User: The target is a DUF4262 domain-containing protein from Glutamicibacter: MSFEQVRHSMNERIKKYGFTIQYVEAEETSECFAYTIGLTDFGQPEFCVRGMTMEDSGIILNGVATDILHRGDFYAAGHTAAWKGNRILYFARMRGARNYALGVYSRYGSRARVLEIHLMPEGFPAACGGFHPTQN

The starting design is a 68-residue minibinder: NRLREFDDMLDLSDPEIFEEVRESLIRKLRRSKSKDPELLEALKNAKTPEEFGDLHARVLEIIVEDRQ

Computed backbone of the complex, before any changes:
């Protein structure tokens, strides 16, 4: 697919849905990741997940985008959200987001804000060092 | 770059998601500056994702423009 065909497809999906999701496959030296493009048009951050399959990434990112666009939800760094299976999502500032979410920064430049989403383990115990500093 | 598009952005084939998105767009259109009563009626009558997709895009364009 040509560069122009990819850009056209991205623009059509953003127009149709309000956002699109790009998935980047793992390489020998880098993990896979996925991110949204388009939520910035609605005054919202974009979201990125790392180290998950395309299917799992899509479920999380579609769910969060639906919350924002259609349920009136808002997410910022330090927030948590309930997720299925007695799990939670944790939202954090994404360091080095410009090295991951290239399509976001290409489209929006300095308007872009990117949060990383962490899917927390089921039954997250305090003895494991609490990945949840947001509780304080 | 190893980019891949995700085919099912919103799983509109899921009836619960479809109805929720449709109702959300109806609410957004009612709050908009444009109102567009023909678009509102089309949203109320849409029964399939195929009937819906063009209407979805039109409402979202209105919302984005209203934020100007």
């Amino acid at each position: 697919m040509s560069f122009e065909q990819v850009r056209h497809s991205m623009n059509e999906r953003i127009k149709k849905y309000g956002f699109t999701i790009q998935y980047v496959e793992a390489e020998e030296t880098s993990e896979c990741f996925a991110y949204t493009i388009g939520l910035t048009d609605f005054g919202q951050p974009e979201f990125c997940v790392r180290g998950m399959t395309m299917e799992d990434s899509g479920i999380i990112l579609n769910g969060v985008a639906t919350d924002i666009l259609h349920r009136g939800d808002f997410y910022a760094a330090g927030h948590t959200a309930a997720w299925k299976g007695n799990r939670i999502l944790y939202f954090a500032r994404m360091r080095g987001a410009r090295n991951y979410a290239l399509g976001v920064y290409s489209r929006y430049g300095s308007r872009a804000r990117v949060l990383e989403i962490h899917l927390m383990p089921e039954g997250f115990p305090a003895a494991c060092g609490g990945f949840h500093p947001t509780q304080n | 770059n190893r980019l891949r598009e995700f085919d099912d952005m919103l799983d509109l084939s899921d009836p619960e998601i479809f109805e929720e998105v449709r109702e959300s767009l109806i609410r957004k259109l009612r709050r908009s500056k444009s109102k567009d009563p023909e678009l509102l009626e089309a949203l109320k009558n849409a029964k399939t994702p195929e009937e819906f997709g063009d209407l979805h895009a039109r409402v979202l364009e209105i919302i984005v423009e209203d934020r100007q």

Where do they meet?

Model: All structures and outcomes here are computed predictions, and none is a laboratory measurement. The binder's short strand pairs with the target's strand at Y23, and the following loop lies across target Y17, F19 and I21. Binder helix 1 meets target L69, H70 and R71, while helix 3 covers target Y17 and F42. Each variant is compared with the template, the best design so far.

User: What does L60->A in helix 3 do?

Model: It is predicted to be strongly deleterious. Binder L60 rests against the rings of target Y17 and F42, and with alanine no reliable pose emerges. A methyl group is probably too short to fill that space.

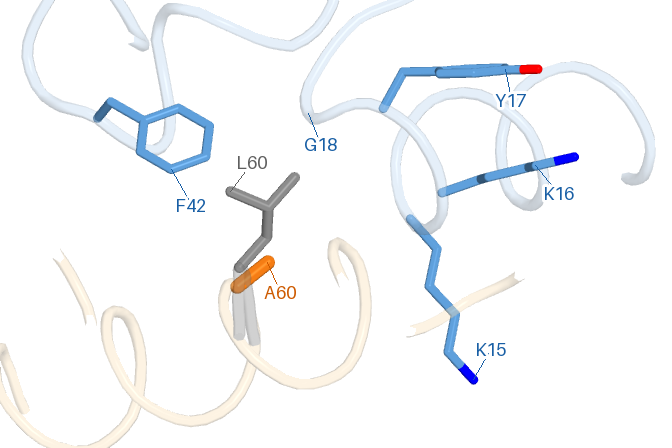
L60->A near target Y17 and F42, with the old side chain gray, the new one orange and target residues blue. Each close-up shows one of several predicted models, with close polar atoms joined by dashes; a bond that most other predictions lack is treated as absent in the text.

User: And S24->H in helix 1?

Model: The prediction is strongly deleterious. Binder S24 sits against target H70 and hydrogen-bonds to it. The variant cannot be placed with confidence, perhaps because an imidazole ring crowds a spot suited to a small hydroxyl.

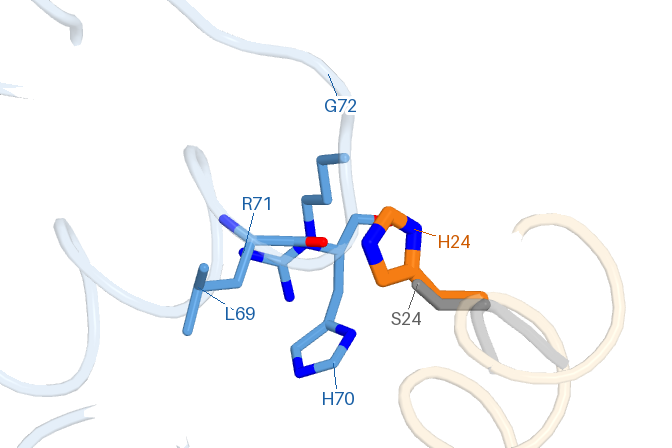
S24->H beside target L69, H70 and R71.

User: What about E5->K in the strand together with L60->R?

Model: The pair is predicted to be strongly deleterious. In the template, E5 hydrogen-bonds to target S9, and L60 touches target Y17 and F42. The variant has no dependable pose. Reversing one charge or putting another into a hydrophobic contact could each be responsible.

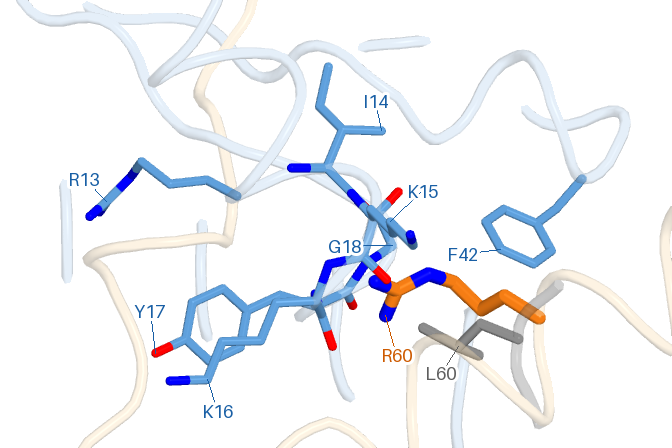
L60->R near target K16, Y17 and F42.

User: How do K28->A in helix 1 and R67->Q in helix 3 fare?

Model: Together they come out as strongly deleterious. Binder K28 and R67 hydrogen-bond to the backbones of target L69 and D41, respectively, and R67 also leans on target F42. Shorter side chains may fail to reach, but the pose is uncertain and the two effects cannot be separated.

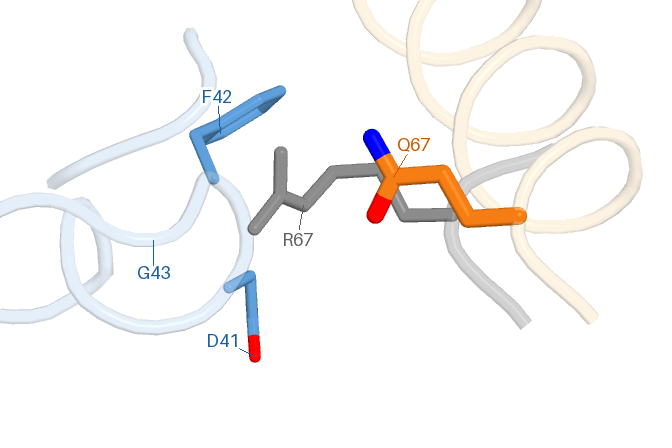
R67->Q beside target D41, F42 and G43.

User: What happens with M9->N in the loop?

Model: It is predicted to be deleterious. Binder M9 nestles among target R13, Y17, F19, T20 and I21. Asparagine gives no convincing placement, and is probably too short and polar to replace a flexible hydrophobic chain there.

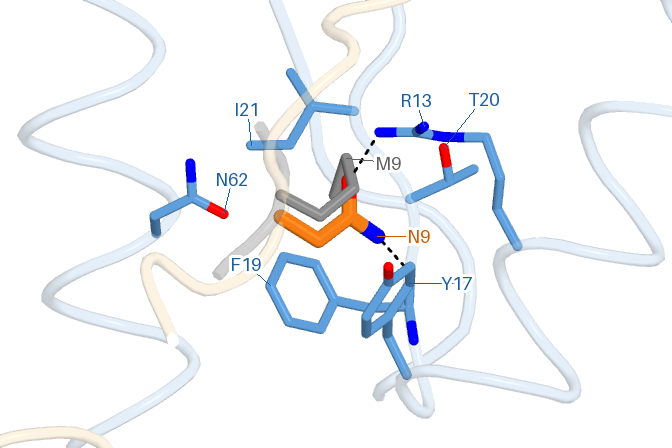
M9->N among target R13, Y17, F19, T20 and I21.

User: And its neighbour, D8->S?

Model: This one is predicted to be neutral, so the starting design remains the template. Binder D8 hydrogen-bonds to target N62 through its backbone. Serine instead touches target F19 and bonds to its backbone, while binder M9 loses contact with target R13 and binder R67 loses its bond to target D41. The gains and losses may cancel.

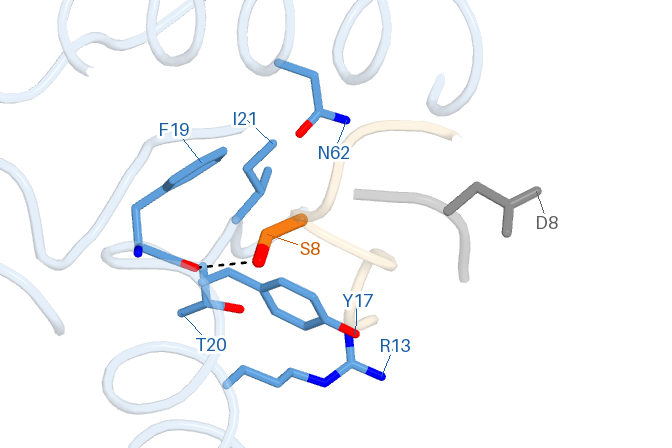
D8->S near target R13, F19 and N62.

User: What does K28->V do by itself?

Model: A strongly deleterious effect is predicted. Valine's side chain cannot make lysine's hydrogen bond to the backbone of target L69, and no trustworthy pose is found. That suggests the long, amine-tipped chain matters, though a beta-branched residue may also suit the helix poorly.

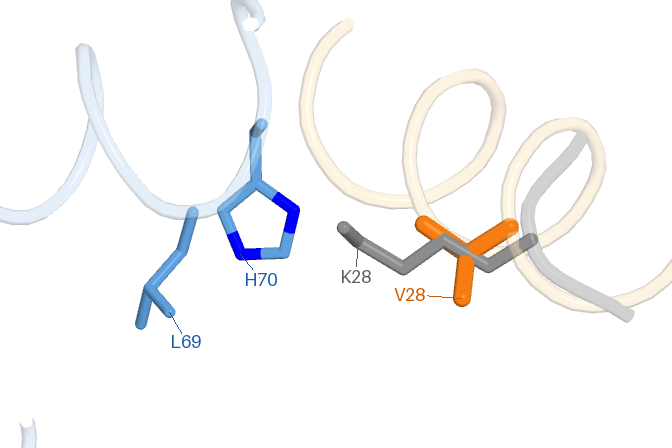
K28->V beside target L69 and H70.

User: How about L12->F in the loop?

Model: It is predicted to be strongly beneficial, and this variant becomes the template. Neither residue holds a steady contact with the target here, so direct contacts do not explain the gain. Elsewhere, binder L10 now touches target T66 and binder H56 hydrogen-bonds to target H70, while binder L60 loses target Y17. The larger ring may help settle the loop.

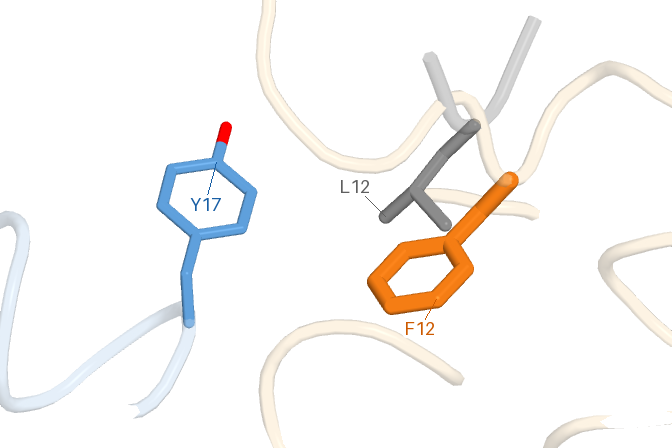
L12->F shown with target Y17.

User: And I17->F in helix 1?

Model: The mutation is predicted to be beneficial and joins F12 in the template. Isoleucine has no lasting target contact, whereas phenylalanine reaches target T66, plausibly extending the packed surface. Binder L10 trades target T66 for F19, and binder M9 gains contact with target I21.

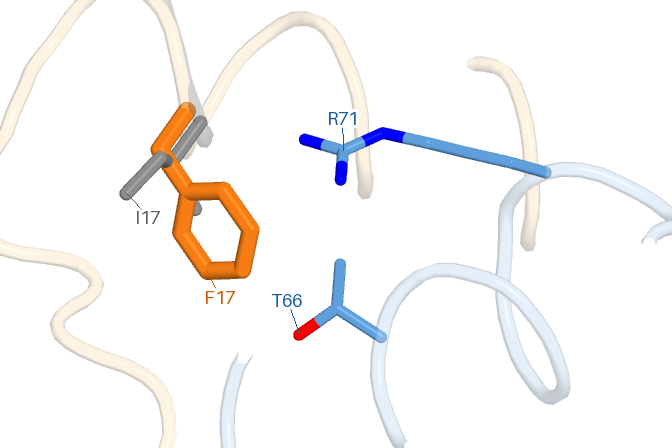
I17->F near target T66 and R71.

User: What about F6->H in the loop with L25->E in helix 1?

Model: That combination is predicted to be strongly deleterious. In the template, F6 lies against target I21 and G58, and L25 against target H70. The variant has no well-defined pose. Both mutations make a hydrophobic contact more polar, and either could account for the loss.

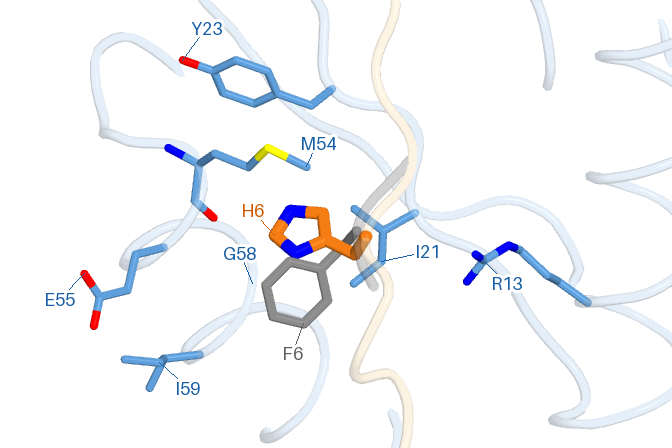
F6->H among target R13, I21, M54 and G58.

User: What follows from F17->V plus A57->T in helix 3?

Model: The predicted effect is strongly deleterious. Valine gives up the contact with target T66, and binder position 57 shifts from touching target K16 to touching K15 and bonding to its backbone. Binder L10 and L25 also lose target F19 and H70, respectively. Removing the ring probably contributes, given its earlier benefit, but threonine's share is unknown.

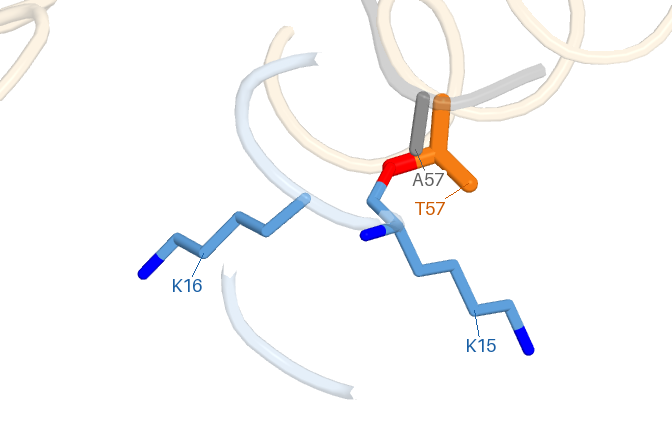
A57->T beside target K15 and K16.

User: And R2->F, near the N terminus?

Model: It is predicted to be neutral, and the template keeps R2. Phenylalanine loses the salt bridge to target E25 but preserves the backbone hydrogen bond and packing with it, while binder N1 picks up target E27. Backbone pairing may matter more than charge here.

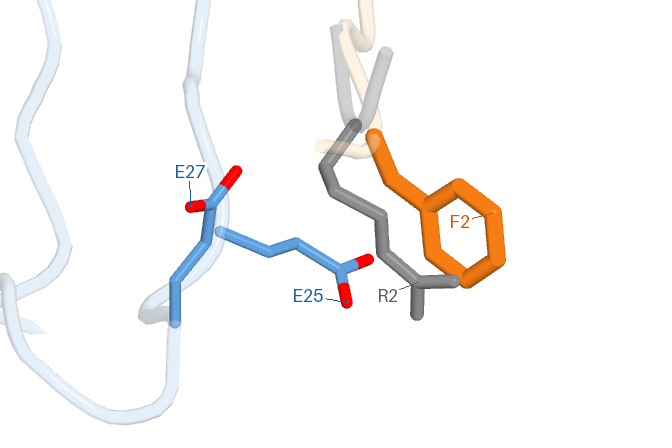
R2->F beside target E25 and E27.

User: What does E20->D in helix 1 do?

Model: The prediction is deleterious. Both acids form a salt bridge with target R71, so the contacts alone do not explain it. Aspartate is one methylene shorter and may make that bridge with poorer geometry, or support the helix less well.

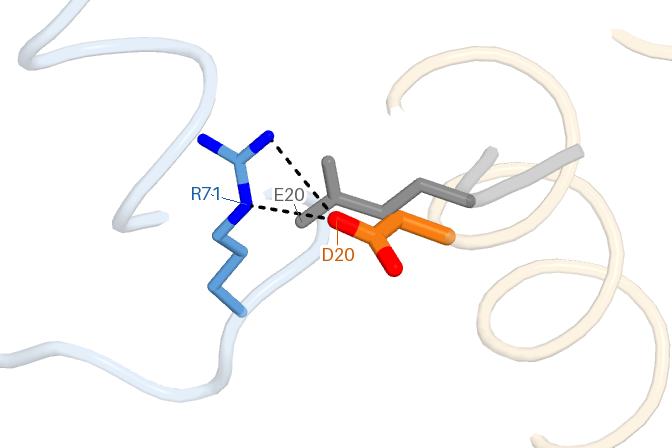
E20->D beside target R71.

User: How does L10->A in the loop fare?

Model: It is predicted to be strongly deleterious. Binder L10 lies against target Y17 and F19, and the alanine variant cannot be positioned reliably. Trimming the leucine likely leaves a gap beside those aromatic rings.

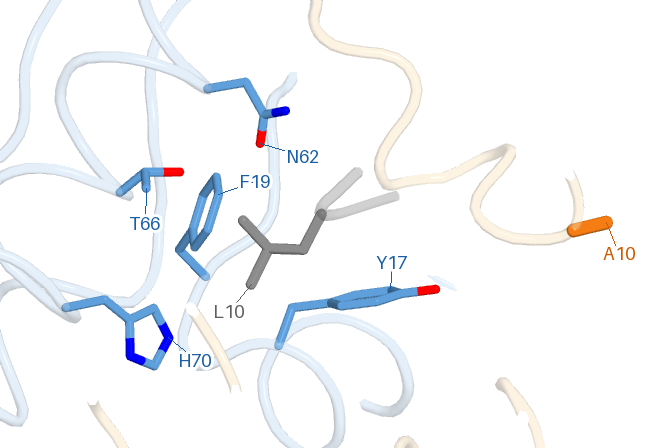
L10->A near target Y17, F19, N62 and T66.

User: What about R4->Y in the strand with F12->W?

Model: Together they are predicted to be deleterious. Tyrosine keeps the backbone pairing with target Y23 and the packing against Y23, E25 and M54, but the salt bridge to E25 becomes a hydrogen bond. Tryptophan reaches target Y17, binder E5 gains contacts with target S9 and M10, and binder A57 touches target K15. The lost charge or the bulkier ring may outweigh these additions.

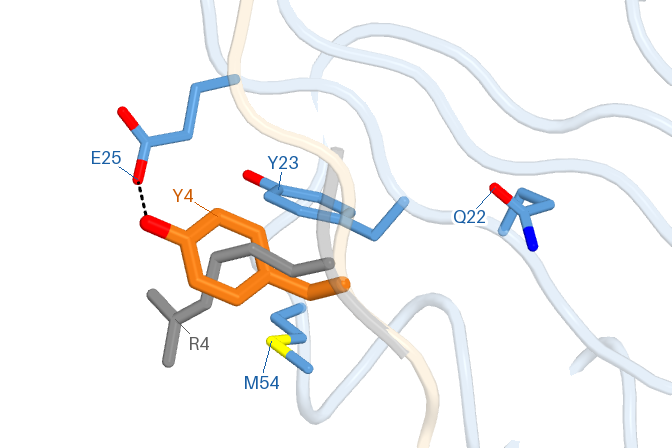
R4->Y near target Q22, Y23, E25 and M54.

User: And L3->F in the strand with F6->L?

Model: This pair is predicted to be beneficial, and both enter the template. Binder position 3 still rests on target V24. L6 retains the backbone bond to target R13 and the packing against I21 and G58, adding contact with M54 and a backbone-to-backbone bond with I21.

Binder R2 gains a bond to the backbone of target E25 and a salt bridge with E27. Binder R4 bonds to target Q22 through its backbone but stops packing against Y23 and E25. The strands may pair more fully, though neither mutation can be credited alone.

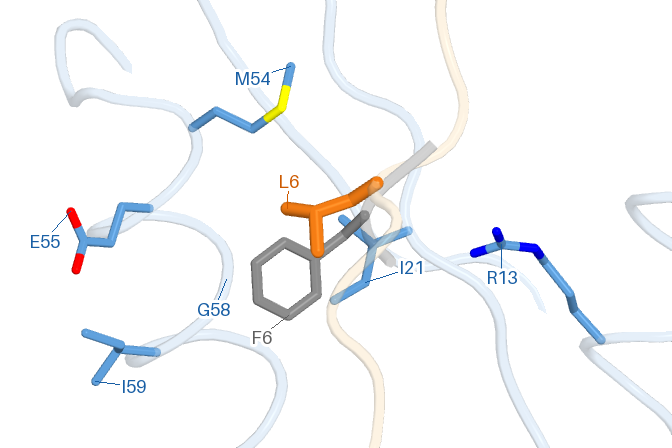
F6->L among target R13, I21, M54 and G58.

User: Which design is best overall?

Model: The one carrying L3->F, F6->L, L12->F and I17->F. Together these are predicted to be strongly beneficial relative to the start, and the interface is modelled with confidence.

Its sequence is: NRFRELDDMLDFSDPEFFEEVRESLIRKLRRSKSKDPELLEALKNAKTPEEFGDLHARVLEIIVEDRQ

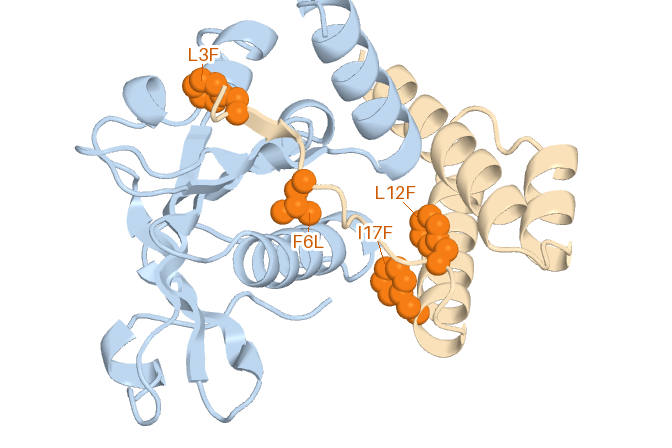
The final complex, with the target pale blue, the binder pale orange and side chains that differ from the start as orange spheres.

User: So what does this target want from a binder?

Model: The predictions favor backbone pairing along target I21 to E25, followed by a hydrophobic loop. Binder L6 covers target I21, M54 and G58, while binder M9 and L10 cover target Y17 and F19. Phenylalanine is favored at binder positions 12 and 17, which in the final design touch target Y17 and T66.

In helix 1, the predictions favor a small serine at 24 against target H70, glutamate at 20 for target R71, and lysine at 28 reaching the backbone of target L69. In helix 3, they favor leucine at 60 against target F42. Binder positions 2 and 8 look more tolerant, on one substitution each.

They argue against shrinking L10 or L60, making M9 polar, enlarging S24, or shortening E20 or K28. Polar replacements at binder positions 6 and 25 are also suspect, though that evidence comes only from a paired change.